The starting design was a nanobody of 122 residues, modelled against a DUF4194 domain-containing protein from Anaerostipes. It lay across several target helices and a neighbouring patch of strand and loop, making contact mainly through CDR2 and CDR3.

Target sequence: MMKQRDFKISPSRGLKIQETISNELIGRYRQLLMSQLYSWFDEGDGNVVYRAVTKLLKKGVFTIVPDPKDQGRELIKAAFYSQVLDKEMLAAFWALIFLRNIKANDDVALVTHYPDKGDTCAKISAFFEDSDVETQILYCKQGFENRDYAAIQFNEPDEEEYLPDRFVIIENEEQIPHIRFSNIVAYLMVEEDGTVSVASDIRKRTDNNKKVKINEASIDAENEE

Starting nanobody: EVQLVESGGGLVQPGGSLTLSCAASGFTLSTYITAWYRQAPGKKRELVAGIFPNGNTFYADSVKGRFTISRDNAKNSVYLQMNSLRAEDTAVYYCAAFGFYDDYDDDDYDYWGQGTLVTVSS

Co-folded model of the target and the binder:
Amino acid sequence: MMKQRDFKISPSRGLKIQETISNELIGRYRQLLMSQLYSWFDEGDGNVVYRAVTKLLKKGVFTIVPDPKDQGRELIKAAFYSQVLDKEMLAAFWALIFLRNIKANDDVALVTHYPDKGDTCAKISAFFEDSDVETQILYCKQGFENRDYAAIQFNEPDEEEYLPDRFVIIENEEQIPHIRFSNIVAYLMVEEDGTVSVASDIRKRTDNNKKVKINEASIDAENEE
Amino acid sequence: EVQLVESGGGLVQPGGSLTLSCAASGFTLSTYITAWYRQAPGKKRELVAGIFPNGNTFYADSVKGRFTISRDNAKNSVYLQMNSLRAEDTAVYYCAAFGFYDDYDDDDYDYWGQGTLVTVSS
């Protein structure tokens, strides 16, 4: 079979895409939707993404499985990742894509999904370029607000200046009065198709001074035409 | 030159332990997905364990809890600690590193060691 060395793709871009897929995406999150993988990259990079995935599948490092509840979509997983569909982490990753697009930031410096010991909810931690403040995306399952609060308090920084900025994915707005996490920037709702929306007025959960900071960084960028 | 060299194979009794080493030269191992494969006689080569550049590891179900992969970036080496060995672990073990190359899906840039034999026998 002929090798495809003759195709012209920017060397630095192609290498960056391959490294990102392996190390920062599937190697870190262990499981993503194929649609999420493509959504992370520019629309024109689909062929490079496809080729990188195909190579790694041939080596057995990744596997693709259908979503058992929706045959129209596929999951890509690190080899031997045994966890059945992690819907909360998939939703958290859609929110990460949403926030990255709002901030127009190509780099996500440090991201951990699951688990720090004691975490009870799906959580992504990220440091966006030019920020000393950790951004946390947390999926708060309905009915588990007190459990998740207790787990978050276990690792909470003592000093307010080190508190992370928190984006909380909720299943419905009735959860909001029960969510006691500190430093909430916004509540998000994430649809099965990956559509992310900003739920109800965050002023109910946060200090007005922090809201001014938040609106400049996240919500105002989202709403601008 | 560019090489992966395995060592540490040998004959061991059931329940015993071995440590396999894989030393890389000519390239930086920590930027590659590194994995151990094994091939028993008459069988297809199978993935045993691997480590991503970010340090995340994965293991085949047949070896979870018994084998541990680790990486020493200063020594440019990957290790497979094998404990509680069983007869079915008998195989030639290969170290592989899968790099990323500009523009092209060229498997010729992947690196494989020559293999080291592990025999588990009374």

All structures and outcomes here were computed rather than measured, and real binding may differ. Residues are numbered sequentially along each chain, not by an antibody scheme.

In CDR2, F52 rested on the target's G27, V61, F62 and A78, and F58 on its V61, A79 and F80, while N54 and N56 hydrogen bonded to the target backbone. In CDR3, F100 lay against target Q18, E19 and L56, and D107 and D110 formed salt bridges with target lysines. CDR1 contributed I33, and the framework Y37, L47 and A60. Each variant was made from, and compared with, the best design so far, called the incumbent.

The binder was first changed by F58E and Y104D, and predicted binding was impaired. Binder F58 had covered the nonpolar patch around target V61 and F80, and binder Y104 had leaned on target F7. Trading both rings for carboxylates plausibly cost packing, but the variant could not be placed reliably on the target, and the two effects could not be separated.

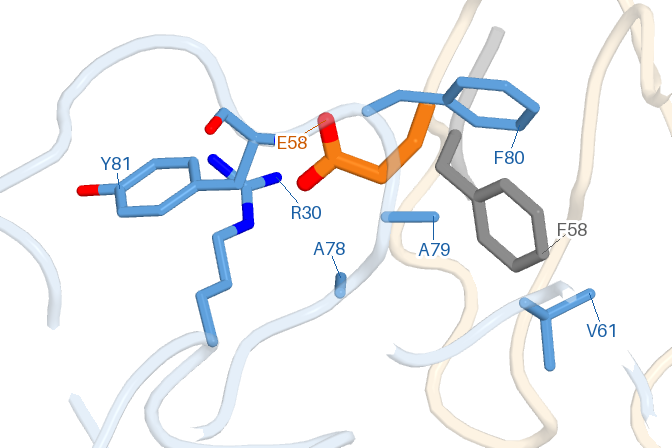
F58E beside target V61, A79 and F80, with the old side chain gray, the new one orange and target residues blue. In every panel, a dashed line is a polar contact in that particular model; only those that persist from model to model count as bonds in the text.

Under F100N, D108Y and D110S, computed affinity moved sharply downward. Binder F100 gave up the ring that met target Q18, E19 and L56, and binder D110 the charge that paired with target K55 and K59. Binder D108 had held no steady contact, so the other two substitutions were likelier causes, though no dependable structure emerged to show it.

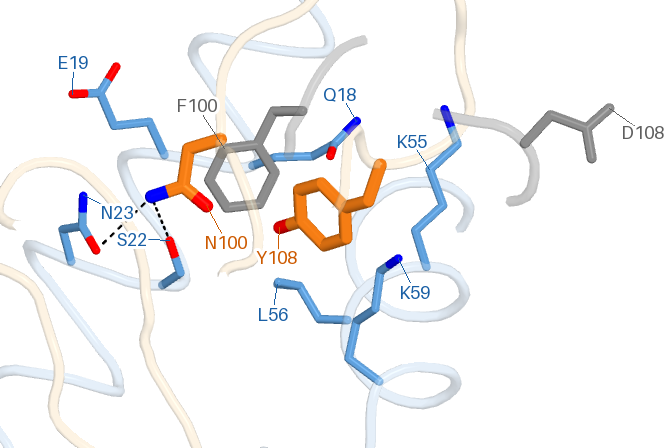
F100N and D108Y, with target Q18, E19, K55, L56 and K59.

The thing to know about N54W with Y109D is that the pair greatly weakened the modelled interaction. Binder N54 had hydrogen bonded to the backbone of target N23, while binder Y109 only grazed target R5. Tryptophan may have been too bulky against the helix, or another charge may have disturbed the already acidic CDR3. The new contacts were too uncertain to decide.

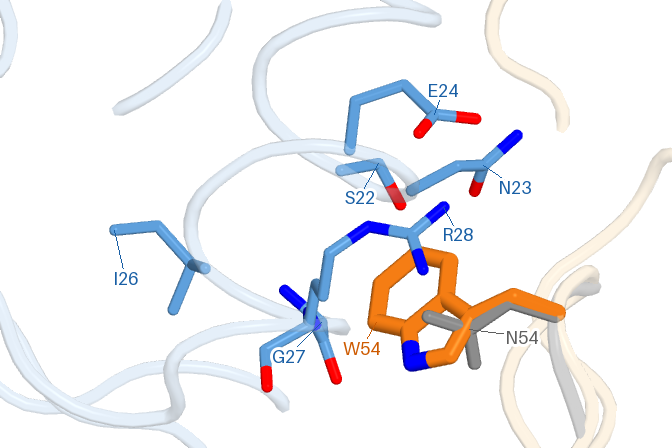
N54W laid onto the earlier design's pose, near target N23, E24, G27 and R28.

N54E, N56W and D110Q, applied together, yielded a much looser binder in the prediction. The two CDR2 asparagines had bonded to the backbone at target N23 and G27, and neutral glutamine could not reproduce the salt bridges of binder D110. With both loops altered and no settled binding mode, no single substitution could be blamed.

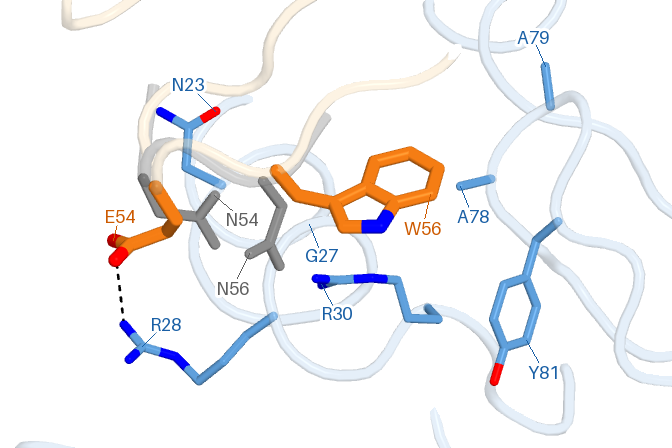
N56W and N54E, with target N23, G27, R28 and R30.

Carrying Y59E, Y101F and D102S, the modelled complex appeared about as stable as the incumbent, although the binder shifted. Binder position 59 brushed target F80 before and after. Binder Y101's backbone hydrogen bond to target Q18 gave way to a light touch on target L15, and binder position 102 lost a marginal contact with target S12. These side chains seemed to contribute little in this arrangement, and the starting design stayed.

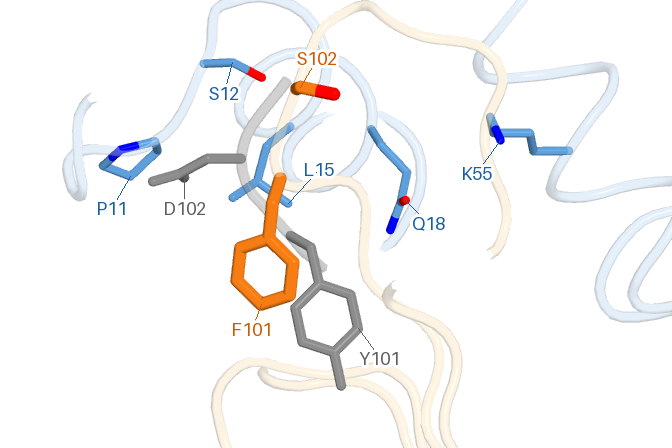
Y101F and D102S, with target S12, L15 and Q18.

The variant with F52D and Y59F was expected to bind far less tightly than the incumbent. Binder F52 had sat on a largely nonpolar surface formed by target G27, V61, F62 and A78, where an aspartate would have to shed water with no positive charge to meet it. That seemed a likelier cause than the mild change at peripheral binder Y59, although the variant's placement was unresolved.

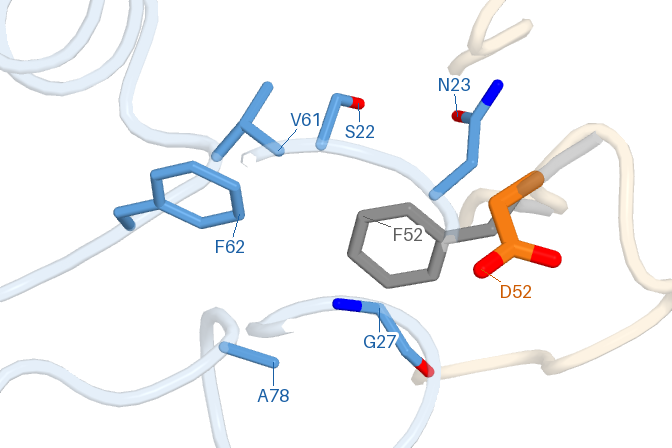
F52D laid onto the earlier design's pose, among target G27, V61, F62 and A78.

When the binder received I33E and D110P, predicted binding suffered. Binder I33 had nestled against target S22 and V61, an unpromising setting for a charge. Proline at binder position 110 removed the partner of two target lysines and would also restrict the backbone. Either could have mattered, and the model offered no trustworthy new contacts.

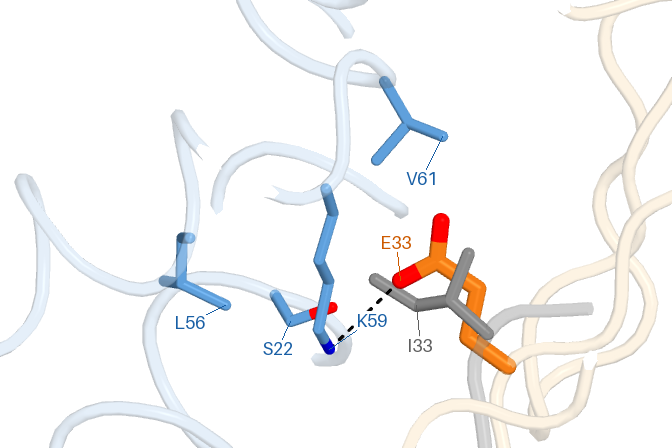
I33E, with target S22, L56, K59 and V61.

Under F58A, D102Y and D103Y, computed affinity fell steeply. Alanine left little of the side chain that had covered target V61, A79 and F80. The two binder aspartates had made almost no contact, though two large rings in their place could have reshaped CDR3. No clear binding position emerged to test either explanation.

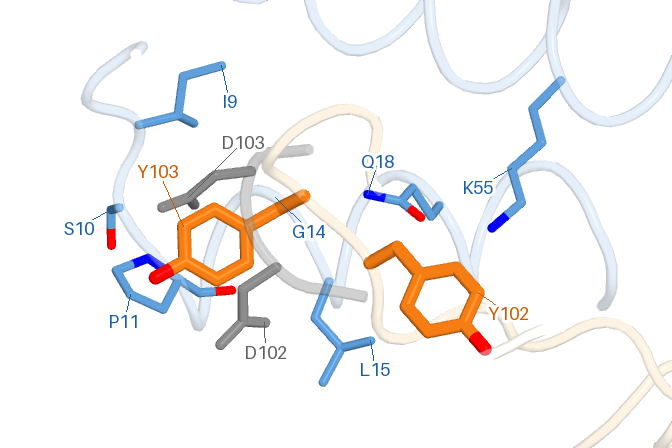
D102Y and D103Y laid onto the earlier design's pose, near target I9, P11, L15 and K55.

The pair D105E and D110G weakened the predicted interaction. The first was a conservative substitution at a position without steady contact. The second removed the salt bridges to target K55 and K59 and would make the loop more flexible, so it was the stronger suspect, although the complex was poorly defined.

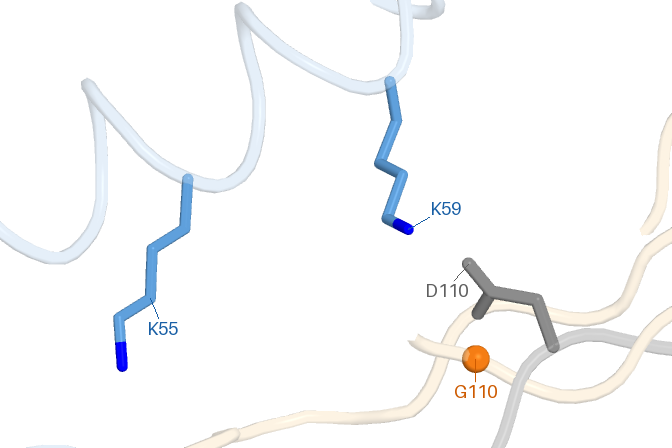
D110G, with target K55 and K59.

Applying Y104D and Y109I yielded a looser binder in the model. The two tyrosines had reached the target's N-terminal stretch, Y104 resting on target F7 and Y109 just skimming target R5. Losing these rings may have deprived CDR3 of support, but where their replacements sat remained unclear.

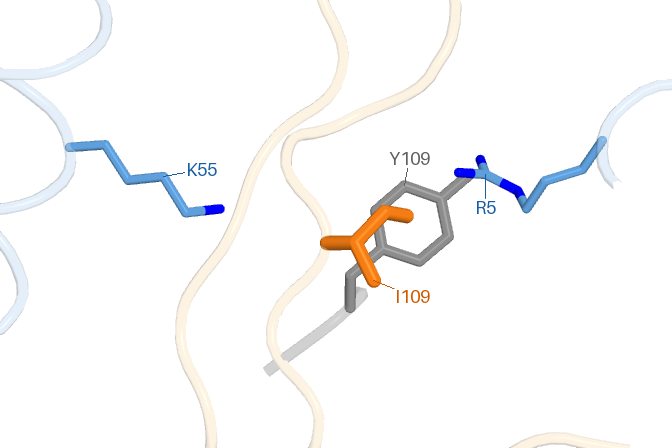
Y109I, with target R5 and K55.

With P53H, N54E and Y104H, the computed complex appeared less stable than the incumbent. Binder P53 and N54 had both met target N23, and binder Y104 had met target F7. Glutamate at position 54 would bring negative charge near target E24, and it cannot donate a hydrogen bond as asparagine can. Without a reliable structure, these remained only possible reasons.

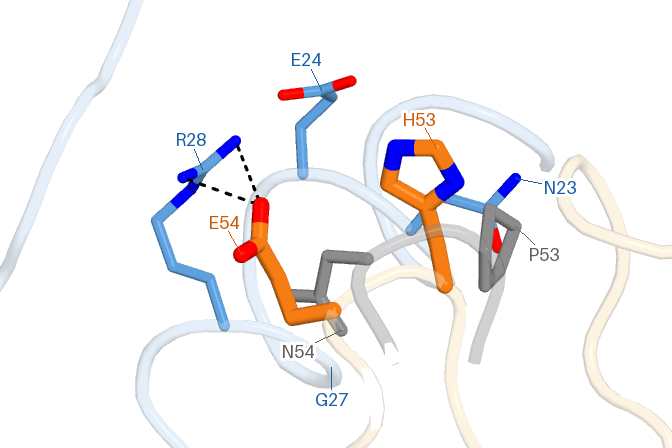
N54E and P53H, with target N23, E24, G27 and R28.

The variant bearing P53H and D103Y was predicted to bind less tightly than the incumbent. The binder's compact P53 had fitted against target N23, whereas D103 had no lasting partner. Histidine at position 53 had now appeared in two setbacks, suggesting crowding, but it was never tested alone and this variant also lacked a convincing placement.

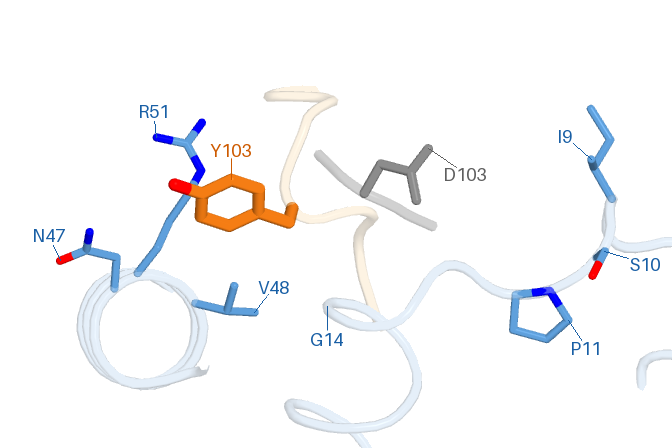
D103Y, with target I9, P11, V48 and R51.

The binder was next changed by N56Y and Y101G, and predicted binding was enhanced. Binder position 56 traded a hydrogen bond to the backbone of target G27 for packing on target R30, whose flat guanidinium group suits an aromatic ring. Binder G101 kept only a faint contact with target Q18. The binder also shifted, bringing its I33 onto target F62, its F100 onto target N23, and its G99 backbone into a hydrogen bond with target K59. The gain could have come from the new ring, a freer CDR3 or both, and this variant became the incumbent.

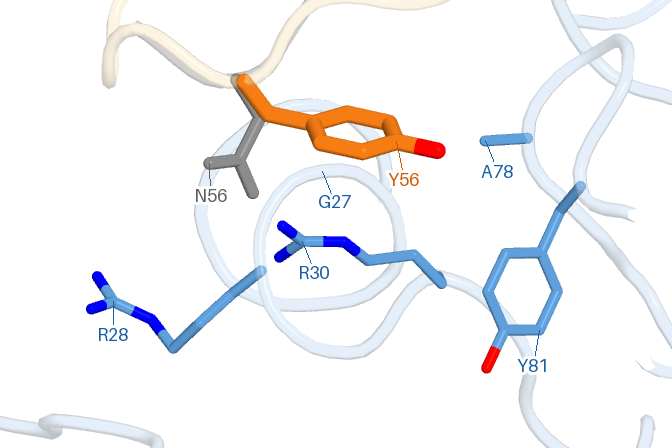
N56Y, with target G27, R30, A78 and Y81.

Under D102V and Y104G, modelled affinity dropped far below that of the new incumbent. In the shifted arrangement, the backbone of binder D102 had bonded to target K55, and binder Y104 had rested on target V48. A branched valine and a flexible glycine may have disrupted that loop shape, though the resulting contacts could not be read.

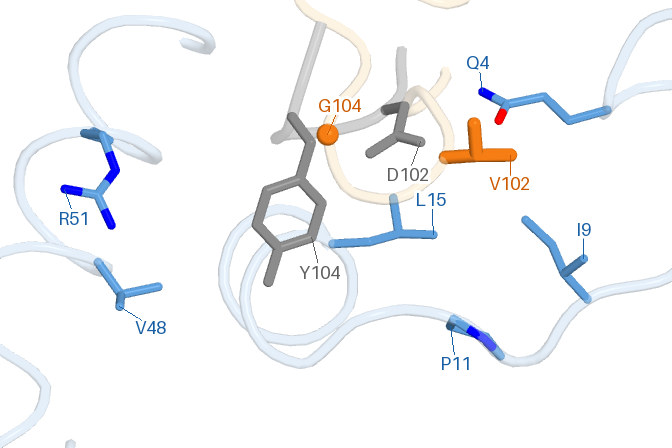
D102V and Y104G, with target P11, L15, V48 and R51.

Together, N54F and F58D strengthened the predicted interaction. Binder position 54 exchanged a hydrogen bond to the backbone of target G27 for a ring lying along target N23, E24 and R28. Binder D58 lost the contact with target V61, but still touched target F80 and hydrogen bonded to the backbone of target A79, F80 and Y81. Consecutive backbone NH groups can cradle a carboxylate, which probably explains how a charge suited this nonpolar-looking loop. The earlier glutamate at 58 and tryptophan at 54 may have been too large, but they also had different companion substitutions and preceded the shift. Both new substitutions were carried forward.

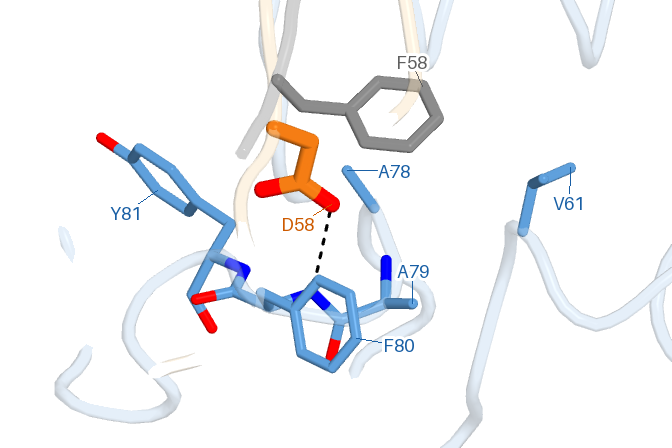
F58D, with target V61, A79, F80 and Y81.

T31N, D58M and F100V, applied to that design, yielded a far looser binder by prediction. Methionine could not sustain the hydrogen bonds to the target's A79–Y81 loop. Valine was probably too small to replace binder F100, which had spanned target Q18, E19, S22, N23, L56 and K59. Binder T31 had scarcely reached target N23 and seemed less important, although the variant's position was too uncertain to confirm this.

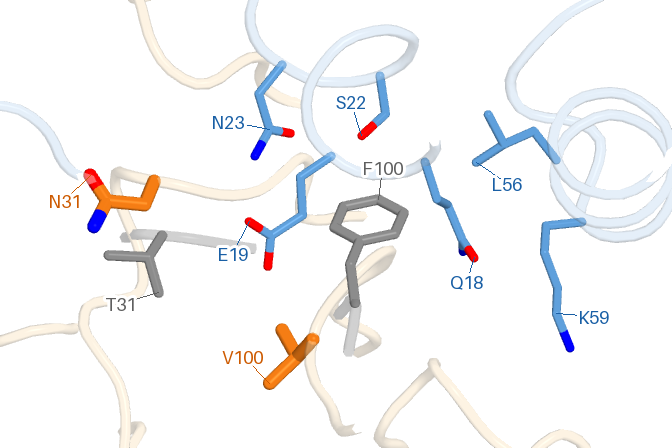
F100V and T31N, with target Q18, E19, S22, N23 and L56.

Carrying P53V, F98L and Y104D, the modelled complex appeared more stable than the incumbent. Binder V53 still met target N23, and binder L98 still met target K59 and V61. Binder position 104 had no steady contact before or after, perhaps explaining why aspartate was now tolerated. Elsewhere, binder I33 lost its contact with target V61. The contacts did not explain the gain, and all three substitutions were kept.

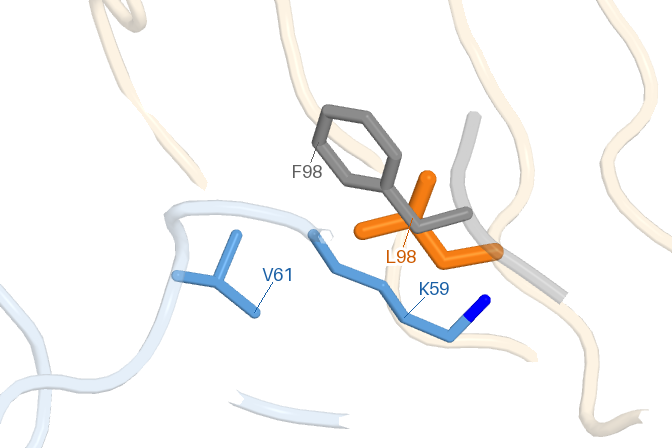
F98L, with target K59 and V61.

That variant was the best overall, combining P53V, N54F, N56Y, F58D, F98L, Y101G and Y104D. It was predicted to bind far better than the starting design, with a confidently modelled interface.

Final nanobody: EVQLVESGGGLVQPGGSLTLSCAASGFTLSTYITAWYRQAPGKKRELVAGIFVFGYTDYADSVKGRFTISRDNAKNSVYLQMNSLRAEDTAVYYCAALGFGDDDDDDDYDYWGQGTLVTVSS

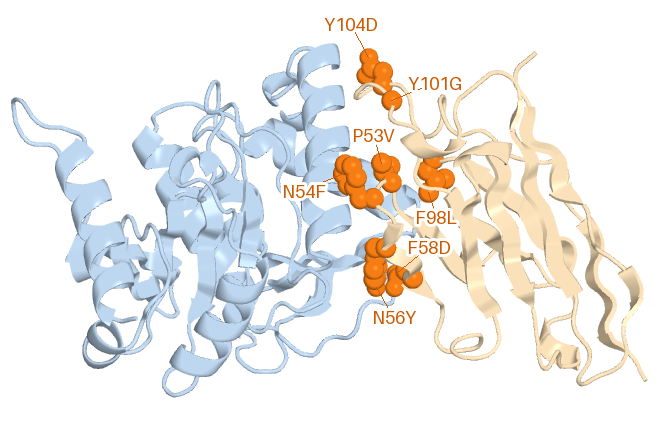
The whole final complex, with the target pale blue, the binder pale orange and side chains that differ from the start as orange spheres.

For this target, the predictions favored an aromatic CDR2: F52 on target G27, F62 and A78, F54 along the target's N23–R28 stretch, and Y56 against target R30, A78 and Y81. They favored a compact residue at binder position 53 and an aspartate at 58 to engage the backbone of target A79–Y81. Nonpolar binder residues I33, L47 and L98 covered the area around target V61, F62 and F80, while binder F100 supplied a large ring against target Q18, E19, S22 and L56. Acidic CDR3 residues met the target's basic ones, with D110 pairing with target K59 and D103 with target R51.

The predictions disfavored variants that put charge at binder positions 33, 52 or 54, placed histidine at 53 or tryptophan at 54 or 56, shrank F100, or removed the charge of D110. Because substitutions always came in groups, each of these preferences was an inference. Overall, the models favored keeping the central rings and the acid facing target K59, while matching the target's loop backbone with a short hydrogen bond acceptor.